Binding a charged helical surface of a DUF1330 protein with an antibody Fv

The site poses a problem of mixed chemistry. On a helical stretch of this DUF1330 domain-containing protein from Actinomycetes, leucine, proline, alanine and valine lie among acidic and basic side chains. A binder has to cover the nonpolar patches without burying a charge that lacks a partner.

Target sequence: MTVRLCALLWPHDGKDTELRRYEDAVLPLLTEHGGTLVARETVTRTSPDDPLEIHVLEFRDQAGLDGYLTDPRRLALEDDRVRAIARSQVLRLRA

Starting Fv: VH: QVQLQQSGSELVRPGASVKLSCKASGYTFTDYSMHWVKQRPGQGLEWIGTIITKLEGAYYDEKFKNKATLTVDTSSSTAFMQLSSLTSEDSAVYFCTRLPIKSKSVYALDYWGQGTLVTVSA VL: QAVVTQESALTTSPGETVTLTCRSSTGAITDGNYVNWVQEKPDHFFTGLIGDTSNRVPGVPARFSGSLIGHKAALTITGAQTEDESVYFCALRGRGAWVFGGGTKLTVL

Computed backbone of the complex, before any changes:
């Protein structure tokens, strides 16, 4: 069953570049897990309540998503994620 | 007071396995990842791998991914490294060192254990 | 795999300013390498001095500073003291992996 997600990402103060750098490094791993980056949008933020980036991701199945989330190459960048991204929200979308 | 207390020296035969420990005290264990480093005379320092204590997830330098296994027991604030299929090339002093996960902390390998000498003797 | 190169040895005198450097075989060192500087004293007594290029670990004397100079990382000791005689390692992070330099033996005479 296809899994579709919308991820909303908020950087720590002054960490916009670091957030983009982190996402640039991990998003290419999607294809090795049956995943597709459907959209990657930069938000024109008008308040700190607005995310910086919105991603729409699609995986062939749940196993693909689980594999992406546990990929050792993502684990190796966990420090980058925590130090760049203050908040994330993941919404499951209807297929 | 922050302290990383490593287990005592090991004298082992080729082909054996050994499990080293690193007990943390004086800080919140899951706020820091644990890194393991090898030192041989004249070889400097080699990073072996890291375990992210909060996630219990480990990753390794390519040279060590089939040699070392990193684990933690968060209830005892202790990190472990198992070295398998020992050869003379594994004879070294092994260190644990911590690195903060939190974005507000200085991103530094600030405290190190005292080292564990492993000697692999034919 | 990157090779990280440091001066093998440097000699200075008390009160002098000395700069240790760290170079990567793969290109210029940047803030994305999260440069660390670590001090080793006898016998295998390691302590962190600097992380994230220039951030001093709490309790480290202000005479120690870290920076990027050109394509290299640098540790500067302003007003060296006799207790600064040690081996100093830099460490660089790339794609999640850490690489240590060979270490610089600093002698203070």
């Amino acid at each position: 069953m296809t899994v579709r997600l919308c991820a909303l990402l908020w950087p720590h103060d002054g960490k916009d570049t670091e957030l983009r750098r982190y996402e640039d490094a991990v998003l290419p791993l999607l294809t090795e897990h049956g995943g597709t980056l459907v959209a990657r949008e930069t938000v024109t933020r008008t308040s700190p309540d607005d995310p910086l980036e919105i991603h729409v991701l699609e995986f062939r199945d749940q196993a693909g998503l689980d594999g992406y989330l546990t990929d050792p190459r993502r684990l190796a960048l966990e420090d980058d994620r925590v130090r760049a991204i203050a908040r994330s929200q993941v919404l499951r979308l209807r297929a | 007071q922050v302290q990383l207390q490593q287990s005592g020296s090991e004298l082992v035969r080729p082909g054996a396995s050994v499990k080293l420990s690193c007990k943390a005290s004086g800080y919140t264990f899951t706020d820091y990842s644990m890194h393991w480093v090898k030192q041989r005379p004249g070889q400097g320092l080699e990073w072996i791998g890291t375990i992210i204590t909060k996630l219990e997830g480990a990753y390794y330098d390519e040279k060590f991914k089939n040699k070392a296994t990193l684990t933690v027991d968060t209830s005892s604030s202790t990190a472990f490294m198992q070295l398998s299929s020992l050869t003379s090339e594994d004879s070294a002093v092994y260190f644990c060192t911590r690195l903060p996960i939190k974005s507000k902390s200085v991103y530094a390998l600030d405290y190190w254990g005292q080292g564990t000498l492993v000697t692999v003797s034919a | 795999q990157a090779v990280v190169t440091q001066e093998s040895a440097l000699t200075t005198s008390p009160g002098e300013t000395v700069t240790l450097t760290c170079r990567s075989s793969t290109g210029a060192i940047t803030d994305g390498n999260y440069v660390n500087w670590v001090q080793e004293k006898p016998d295998h007594f390691f302590t962190g001095l600097i992380g994230d290029t220039s951030n001093r670990v709490p309790g480290v004397p202000a005479r120690f500073s870290g920076s990027l100079i050109g394509h290299k990382a640098a540790l500067t000791i302003t007003g060296a003291q006799t207790e600064d005689e040690s081996v100093y390692f830099c460490a660089l992070r790339g794609r999640g992996a850490w690489v240590f330099g060979g270490g610089t033996k600093l002698t203070v005479l």

All structures and binding changes here are predictions from a computational model, and none has been observed experimentally. Residues are numbered sequentially along each chain, without an antibody numbering scheme. Binder residues are labelled heavy or light, and residues named as their contacts belong to the target. Each variant is compared with the template, the best design up to that point.

The first variant is heavy p.Tyr59Gln in CDR-H2, where the tyrosine rests against Leu75 and Ala76. Predicted affinity falls sharply, and no reliable binding arrangement emerges. A flexible, polar amide is probably a poor substitute for a broad ring over this nonpolar patch.

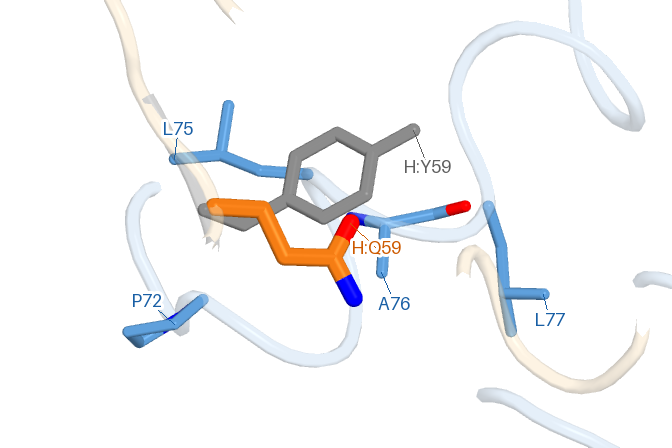
Heavy p.Tyr59Gln overlaid on the earlier pose, with the old side chain gray, the new one orange, and target Pro72, Leu75, Ala76 and Leu77 blue. In every panel, a dashed line is a polar contact in that particular model; some don't hold up in repeat predictions, and the text doesn't count them.

Light p.Trp98Lys replaces a CDR-L3 tryptophan that has no consistent contact with the target. The modelled interaction gets much stronger, and this variant becomes the template. The lysine forms a salt bridge with Asp79, and the binder shifts. Heavy Leu55 moves from Glu78 to Leu69, heavy Tyr59 reaches Pro72 and heavy Tyr107 reaches Val82, while heavy Ile101 loosens from Val82 and heavy Lys102 loses its backbone hydrogen bond to Arg83. The gain may owe as much to removing the bulky indole, letting the binder resettle, as to the new charge.

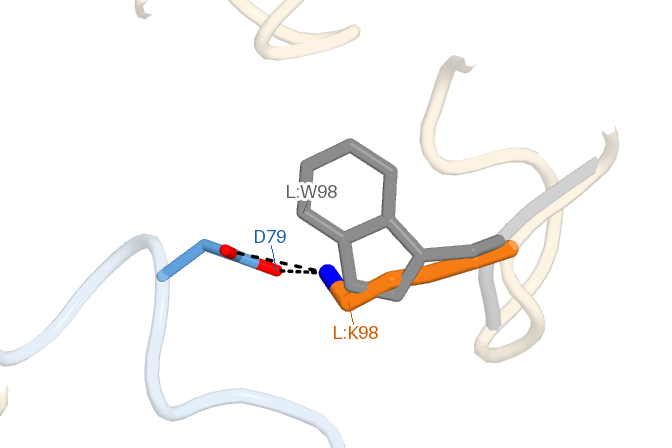
Light p.Trp98Lys and target Asp79, with the old binder overlaid on the new pose.

Heavy p.Leu55Trp enlarges the CDR-H2 residue that now lies against Leu69. The variant is far inferior by the score. Tryptophan touches Arg74 and Arg81 as well as Leu69, but light Asp31 loses contact with Arg83. The larger ring may disturb the seating of the whole Fv, so extra contacts need not mean a better fit.

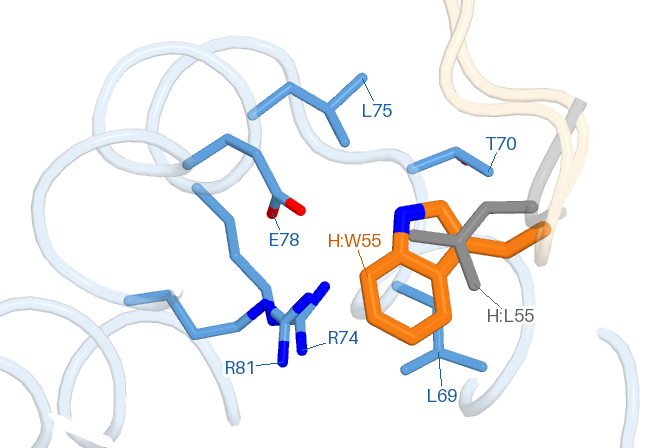
Heavy p.Leu55Trp with target Leu69, Arg74, Arg81 and their neighbours.

In CDR-H3, heavy p.Pro100Tyr replaces a proline that only grazes Val82. Predicted affinity falls. The tyrosine finds no lasting partner, and although light Tyr34 gains contact with Asp80, heavy Ile52 leaves Leu75, heavy Leu55 leaves Leu69 and light Asp31 leaves Arg83. Proline restricts the backbone, so its likely role is to shape the loop.

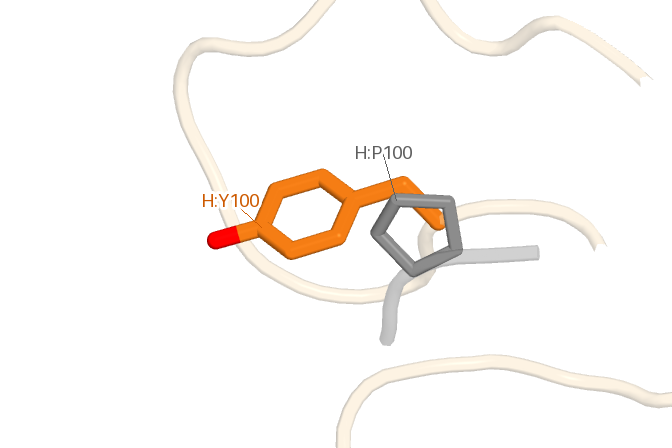
Heavy p.Pro100Tyr, with no target residue near enough to draw.

Heavy p.Ile101Thr changes the next residue, which lies at the fringe of Glu78, Arg81 and Val82. This variant is superior by the score and is carried forward as the template. Residue 101 now makes a backbone hydrogen bond to Arg81, and light Tyr34 settles against Asp80, though heavy Ile52 loses Leu75. Threonine keeps the beta branch of isoleucine but is smaller and more polar, which plausibly allows a closer approach to this charged surface.

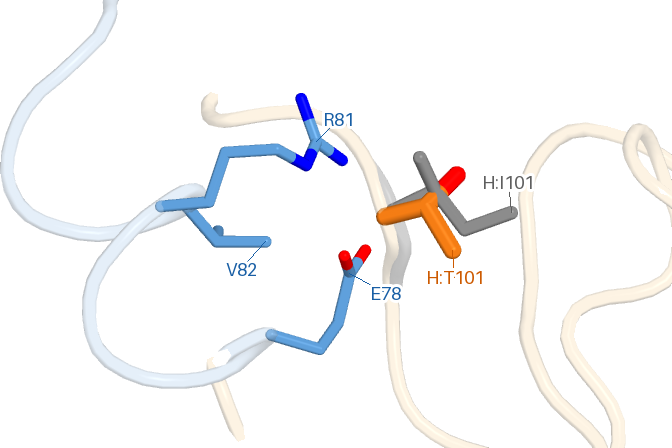
Heavy p.Ile101Thr with target Glu78, Arg81 and Val82.

Heavy p.Leu99Asn alters a CDR-H3 leucine in slight contact with Asp79. The modelled interaction gets weaker. Asparagine makes the same marginal contact, while heavy Leu55 loses Leu69 and light Arg93 loses its salt bridge to Asp79. These indirect effects suggest that the shape and nonpolar bulk of leucine support the binding loops.

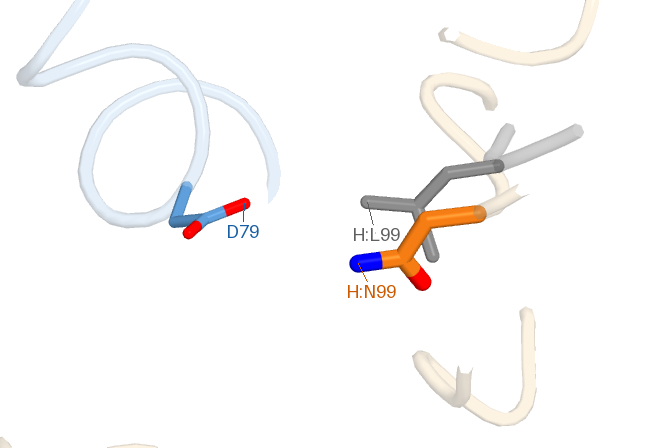
Heavy p.Leu99Asn beside target Asp79.

Light p.Tyr34Met replaces a CDR-L1 tyrosine that lies against Asp79, Asp80 and Arg83 and hydrogen bonds to Asp80. Predicted affinity falls steeply. The Fv adopts a different pose, with the methionine against Arg60, outside the original site. Methionine has neither a flat ring nor a hydroxyl, and that combination probably anchors the light chain here.

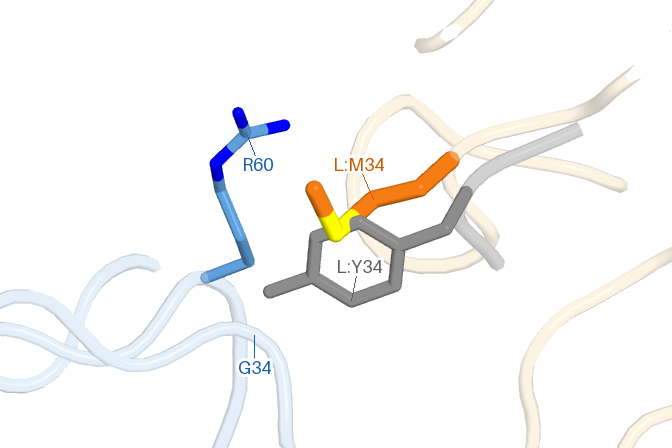
Light p.Tyr34Met with target Gly34 and Arg60, the old binder overlaid on the new pose.

Heavy p.Tyr107Arg concerns the CDR-H3 tyrosine that hydrogen bonds to Asp79 and touches both Asp79 and Val82. Predicted affinity is essentially unchanged, and the template keeps its tyrosine. Arginine retains the packing and forms a salt bridge with Asp79, while light Arg93 trades its own bridge to Asp79 for a hydrogen bond to the Ala76 backbone. One polar pairing appears simply to substitute for another.

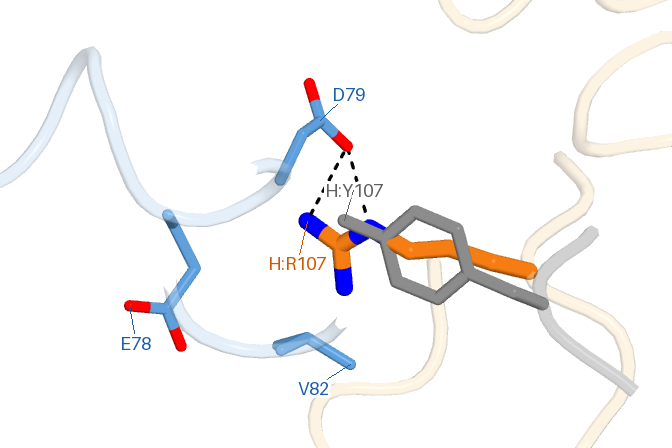
Heavy p.Tyr107Arg with target Glu78, Asp79 and Val82.

Heavy p.Tyr107Trp puts a larger ring in place of the same tyrosine, next to Asp79 and Val82. By the score, the result is greatly inferior. Tryptophan touches both residues and also Arg83, but makes no hydrogen bond to Asp79, and heavy Leu55 comes off Leu69. The likely cost is a lost polar partner for the carboxylate, compounded by excess bulk.

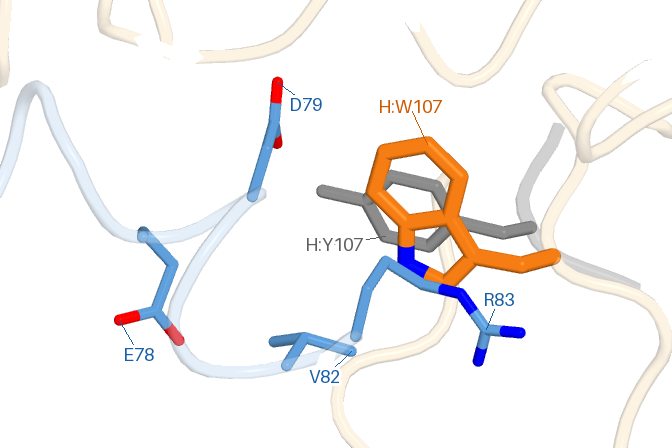
Heavy p.Tyr107Trp with target Glu78, Asp79, Val82 and Arg83.

Heavy p.Pro100Ser puts a small residue in place of the proline at the edge of Val82. The modelled interaction gets much weaker. Serine has no stable target contact. Heavy Ile52 regains Leu75, but heavy Leu55 loses Leu69 and light Arg93 loses its bridge to Asp79. Since both a large and a small replacement fare poorly, backbone restraint is a better explanation than size.

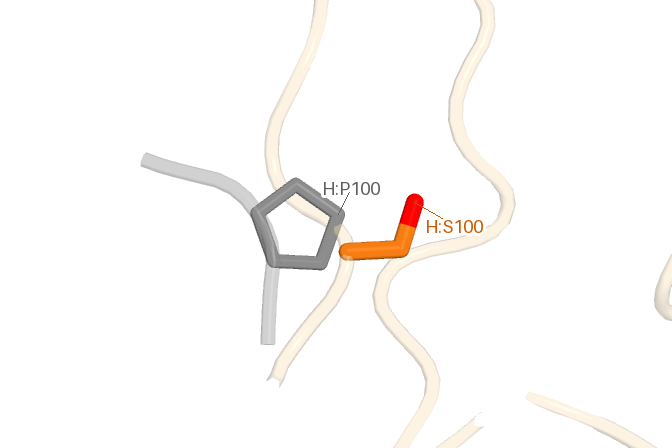
Heavy p.Pro100Ser with the old binder overlaid on the new pose and no target residue within drawing range.

Light p.Tyr34Arg places a positive charge where tyrosine meets Asp79, Asp80 and Arg83. There is a large fall in predicted affinity, and the model cannot place the binder with confidence. Arginine could in principle pair with the aspartates, but it would also sit near Arg83. As with methionine, loss of the phenolic ring is a plausible cause.

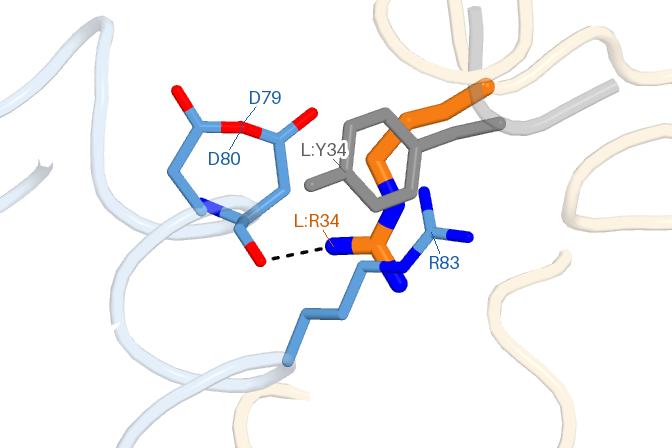
Light p.Tyr34Arg with target Asp79, Asp80 and Arg83.

Heavy p.Thr101Gln lengthens the residue that makes the backbone hydrogen bond to Arg81. This variant is far inferior by the score. The bond disappears, and glutamine only brushes Glu78 and Val82. Heavy Tyr107 loses its hold on Asp79 and heavy Leu55 leaves Leu69, although heavy Ile52 recovers Leu75. Polarity alone seems insufficient, and the compact shape of threonine probably matters too.

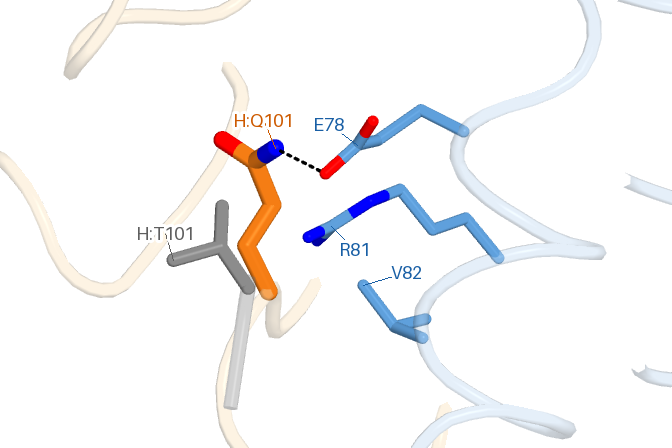
Heavy p.Thr101Gln with target Glu78, Arg81 and Val82.

Heavy p.Tyr107Phe removes only the hydroxyl from the tyrosine that bonds to Asp79 and touches Val82. Predicted affinity falls. The ring still contacts both residues, but the hydrogen bond is gone, as is the bridge from light Arg93 to Asp79. Together with the arginine and tryptophan variants, this suggests that position 107 needs a polar group able to engage Asp79.

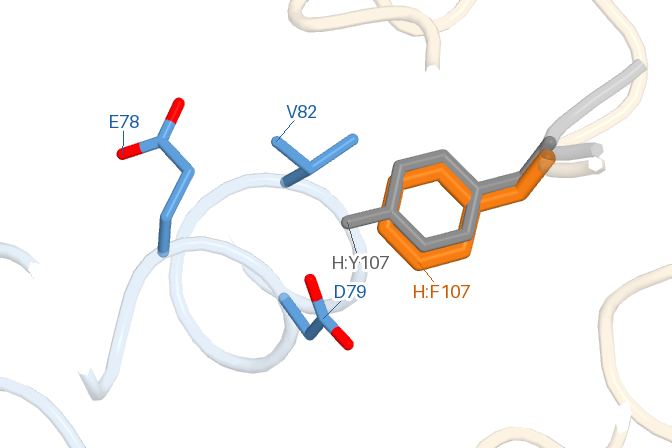
Heavy p.Tyr107Phe with target Glu78, Asp79 and Val82.

Light p.Lys98Asn replaces the lysine that is salt-bridged to Asp79. The variant is about level with the template by the score, and lysine stays. Asparagine makes no persistent target contact, light Tyr34 loses its packing against Asp80 and light Arg93 its bridge to Asp80, while heavy Ile52 regains Leu75. The lysine's salt bridge thus looks dispensable in this template, which suggests that the earlier gain comes largely from removing tryptophan.

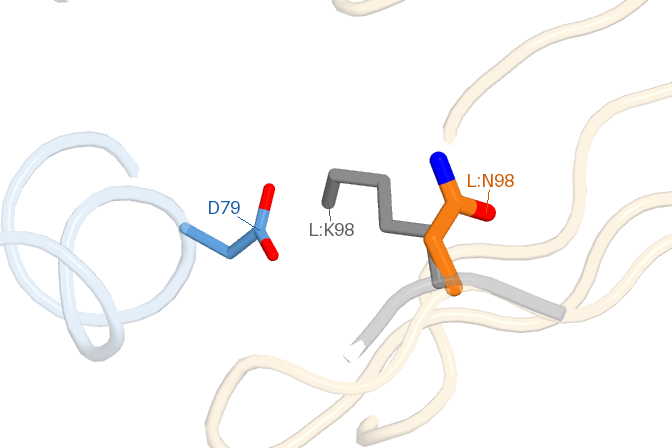
Light p.Lys98Asn beside target Asp79.

Heavy p.Leu99Val shortens the leucine that skims Asp79 while keeping it nonpolar. The modelled interaction gets considerably weaker. Valine makes no regular target contact and the pose shifts, with heavy Tyr107 losing Asp79 and heavy Leu55 losing Leu69. Hydrophobicity alone apparently cannot do the work of leucine, whose length and branching may help position CDR-H3.

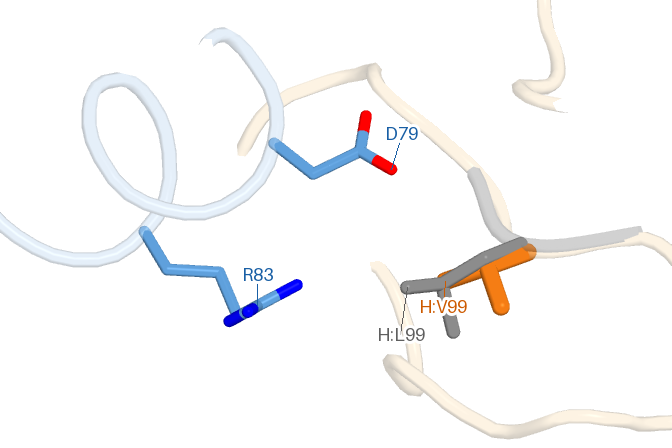
Heavy p.Leu99Val with target Asp79 and Arg83, the old binder overlaid on the new pose.

Heavy p.Ala58Ile enlarges a CDR-H2 alanine that makes glancing contact with Pro72 and Leu75. Predicted affinity falls a long way, and no dependable pose is found. Although the neighbouring surface is nonpolar, there may be too little room for a branched side chain beside heavy Tyr59.

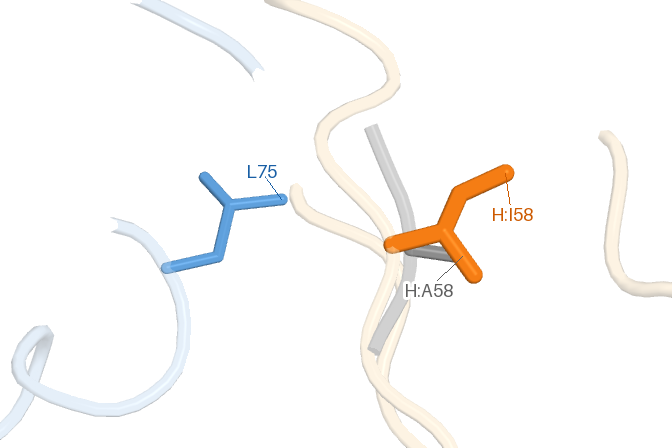
Heavy p.Ala58Ile and target Leu75, with the variant overlaid on the earlier pose.

Light p.Gly94Ile adds a side chain at a CDR-L3 position with no sustained target contact. Predicted affinity rises, and the variant becomes the template. Isoleucine makes no sustained contact either, but heavy Ile52 returns to Leu75 and light Tyr34 gains a hydrogen bond to the Asp79 backbone. Direct contacts do not explain the gain, which may come from a stiffer loop or better packing within the Fv.

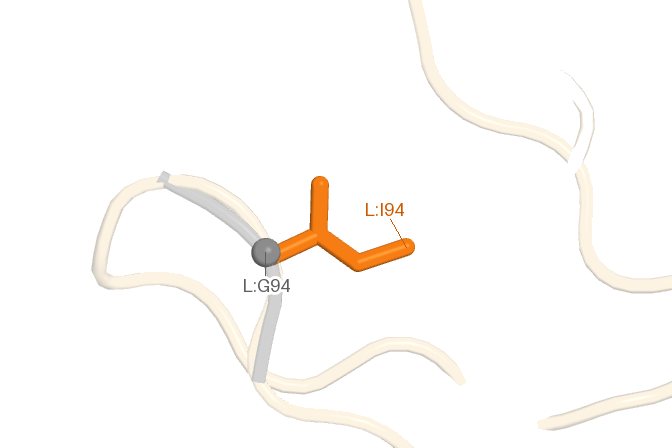
Light p.Gly94Ile, with no target residue close enough to show.

This last template is the best design overall. It carries light p.Trp98Lys, heavy p.Ile101Thr and light p.Gly94Ile, is far superior to the starting Fv by the score, and has a confidently predicted interface.

Final Fv: VH: QVQLQQSGSELVRPGASVKLSCKASGYTFTDYSMHWVKQRPGQGLEWIGTIITKLEGAYYDEKFKNKATLTVDTSSSTAFMQLSSLTSEDSAVYFCTRLPTKSKSVYALDYWGQGTLVTVSA VL: QAVVTQESALTTSPGETVTLTCRSSTGAITDGNYVNWVQEKPDHFFTGLIGDTSNRVPGVPARFSGSLIGHKAALTITGAQTEDESVYFCALRIRGAKVFGGGTKLTVL

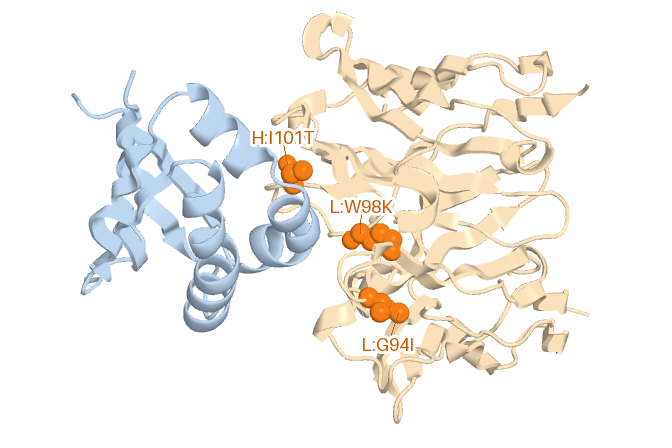
The final complex, with the target pale blue, the binder pale orange and side chains that differ from the start shown as orange spheres.

The predictions favor a binder that meets the two kinds of surface separately. CDR-H2 covers the nonpolar part, with heavy Tyr59 over Pro72, Leu75 and Ala76, heavy Ile52 on Leu75 and Glu78, and heavy Leu55 on Leu69. The preference here is for an aromatic ring at heavy 59, a moderate aliphatic side chain at heavy 55 and a small residue at heavy 58.

The charged part centres on Asp79 and Asp80. It favors tyrosine at light 34 and a side chain that bonds to Asp79 at heavy 107, where tyrosine and arginine perform alike. Light Arg93 bridges both aspartates, and light Asp31 and Asp52 pair with Arg83, although none of these is tested by replacement. Compact heavy Thr101 allows a backbone hydrogen bond to Arg81. Light 98 accepts lysine or asparagine.

Behind these contacts, the predictions favor keeping heavy Leu99 and Pro100 and placing isoleucine at light 94, probably to hold the loops in shape. They argue against tryptophan at heavy 55, heavy 107 or light 98, against stripping the polar group from heavy 107, and against assuming that a residue with little target contact is free to change.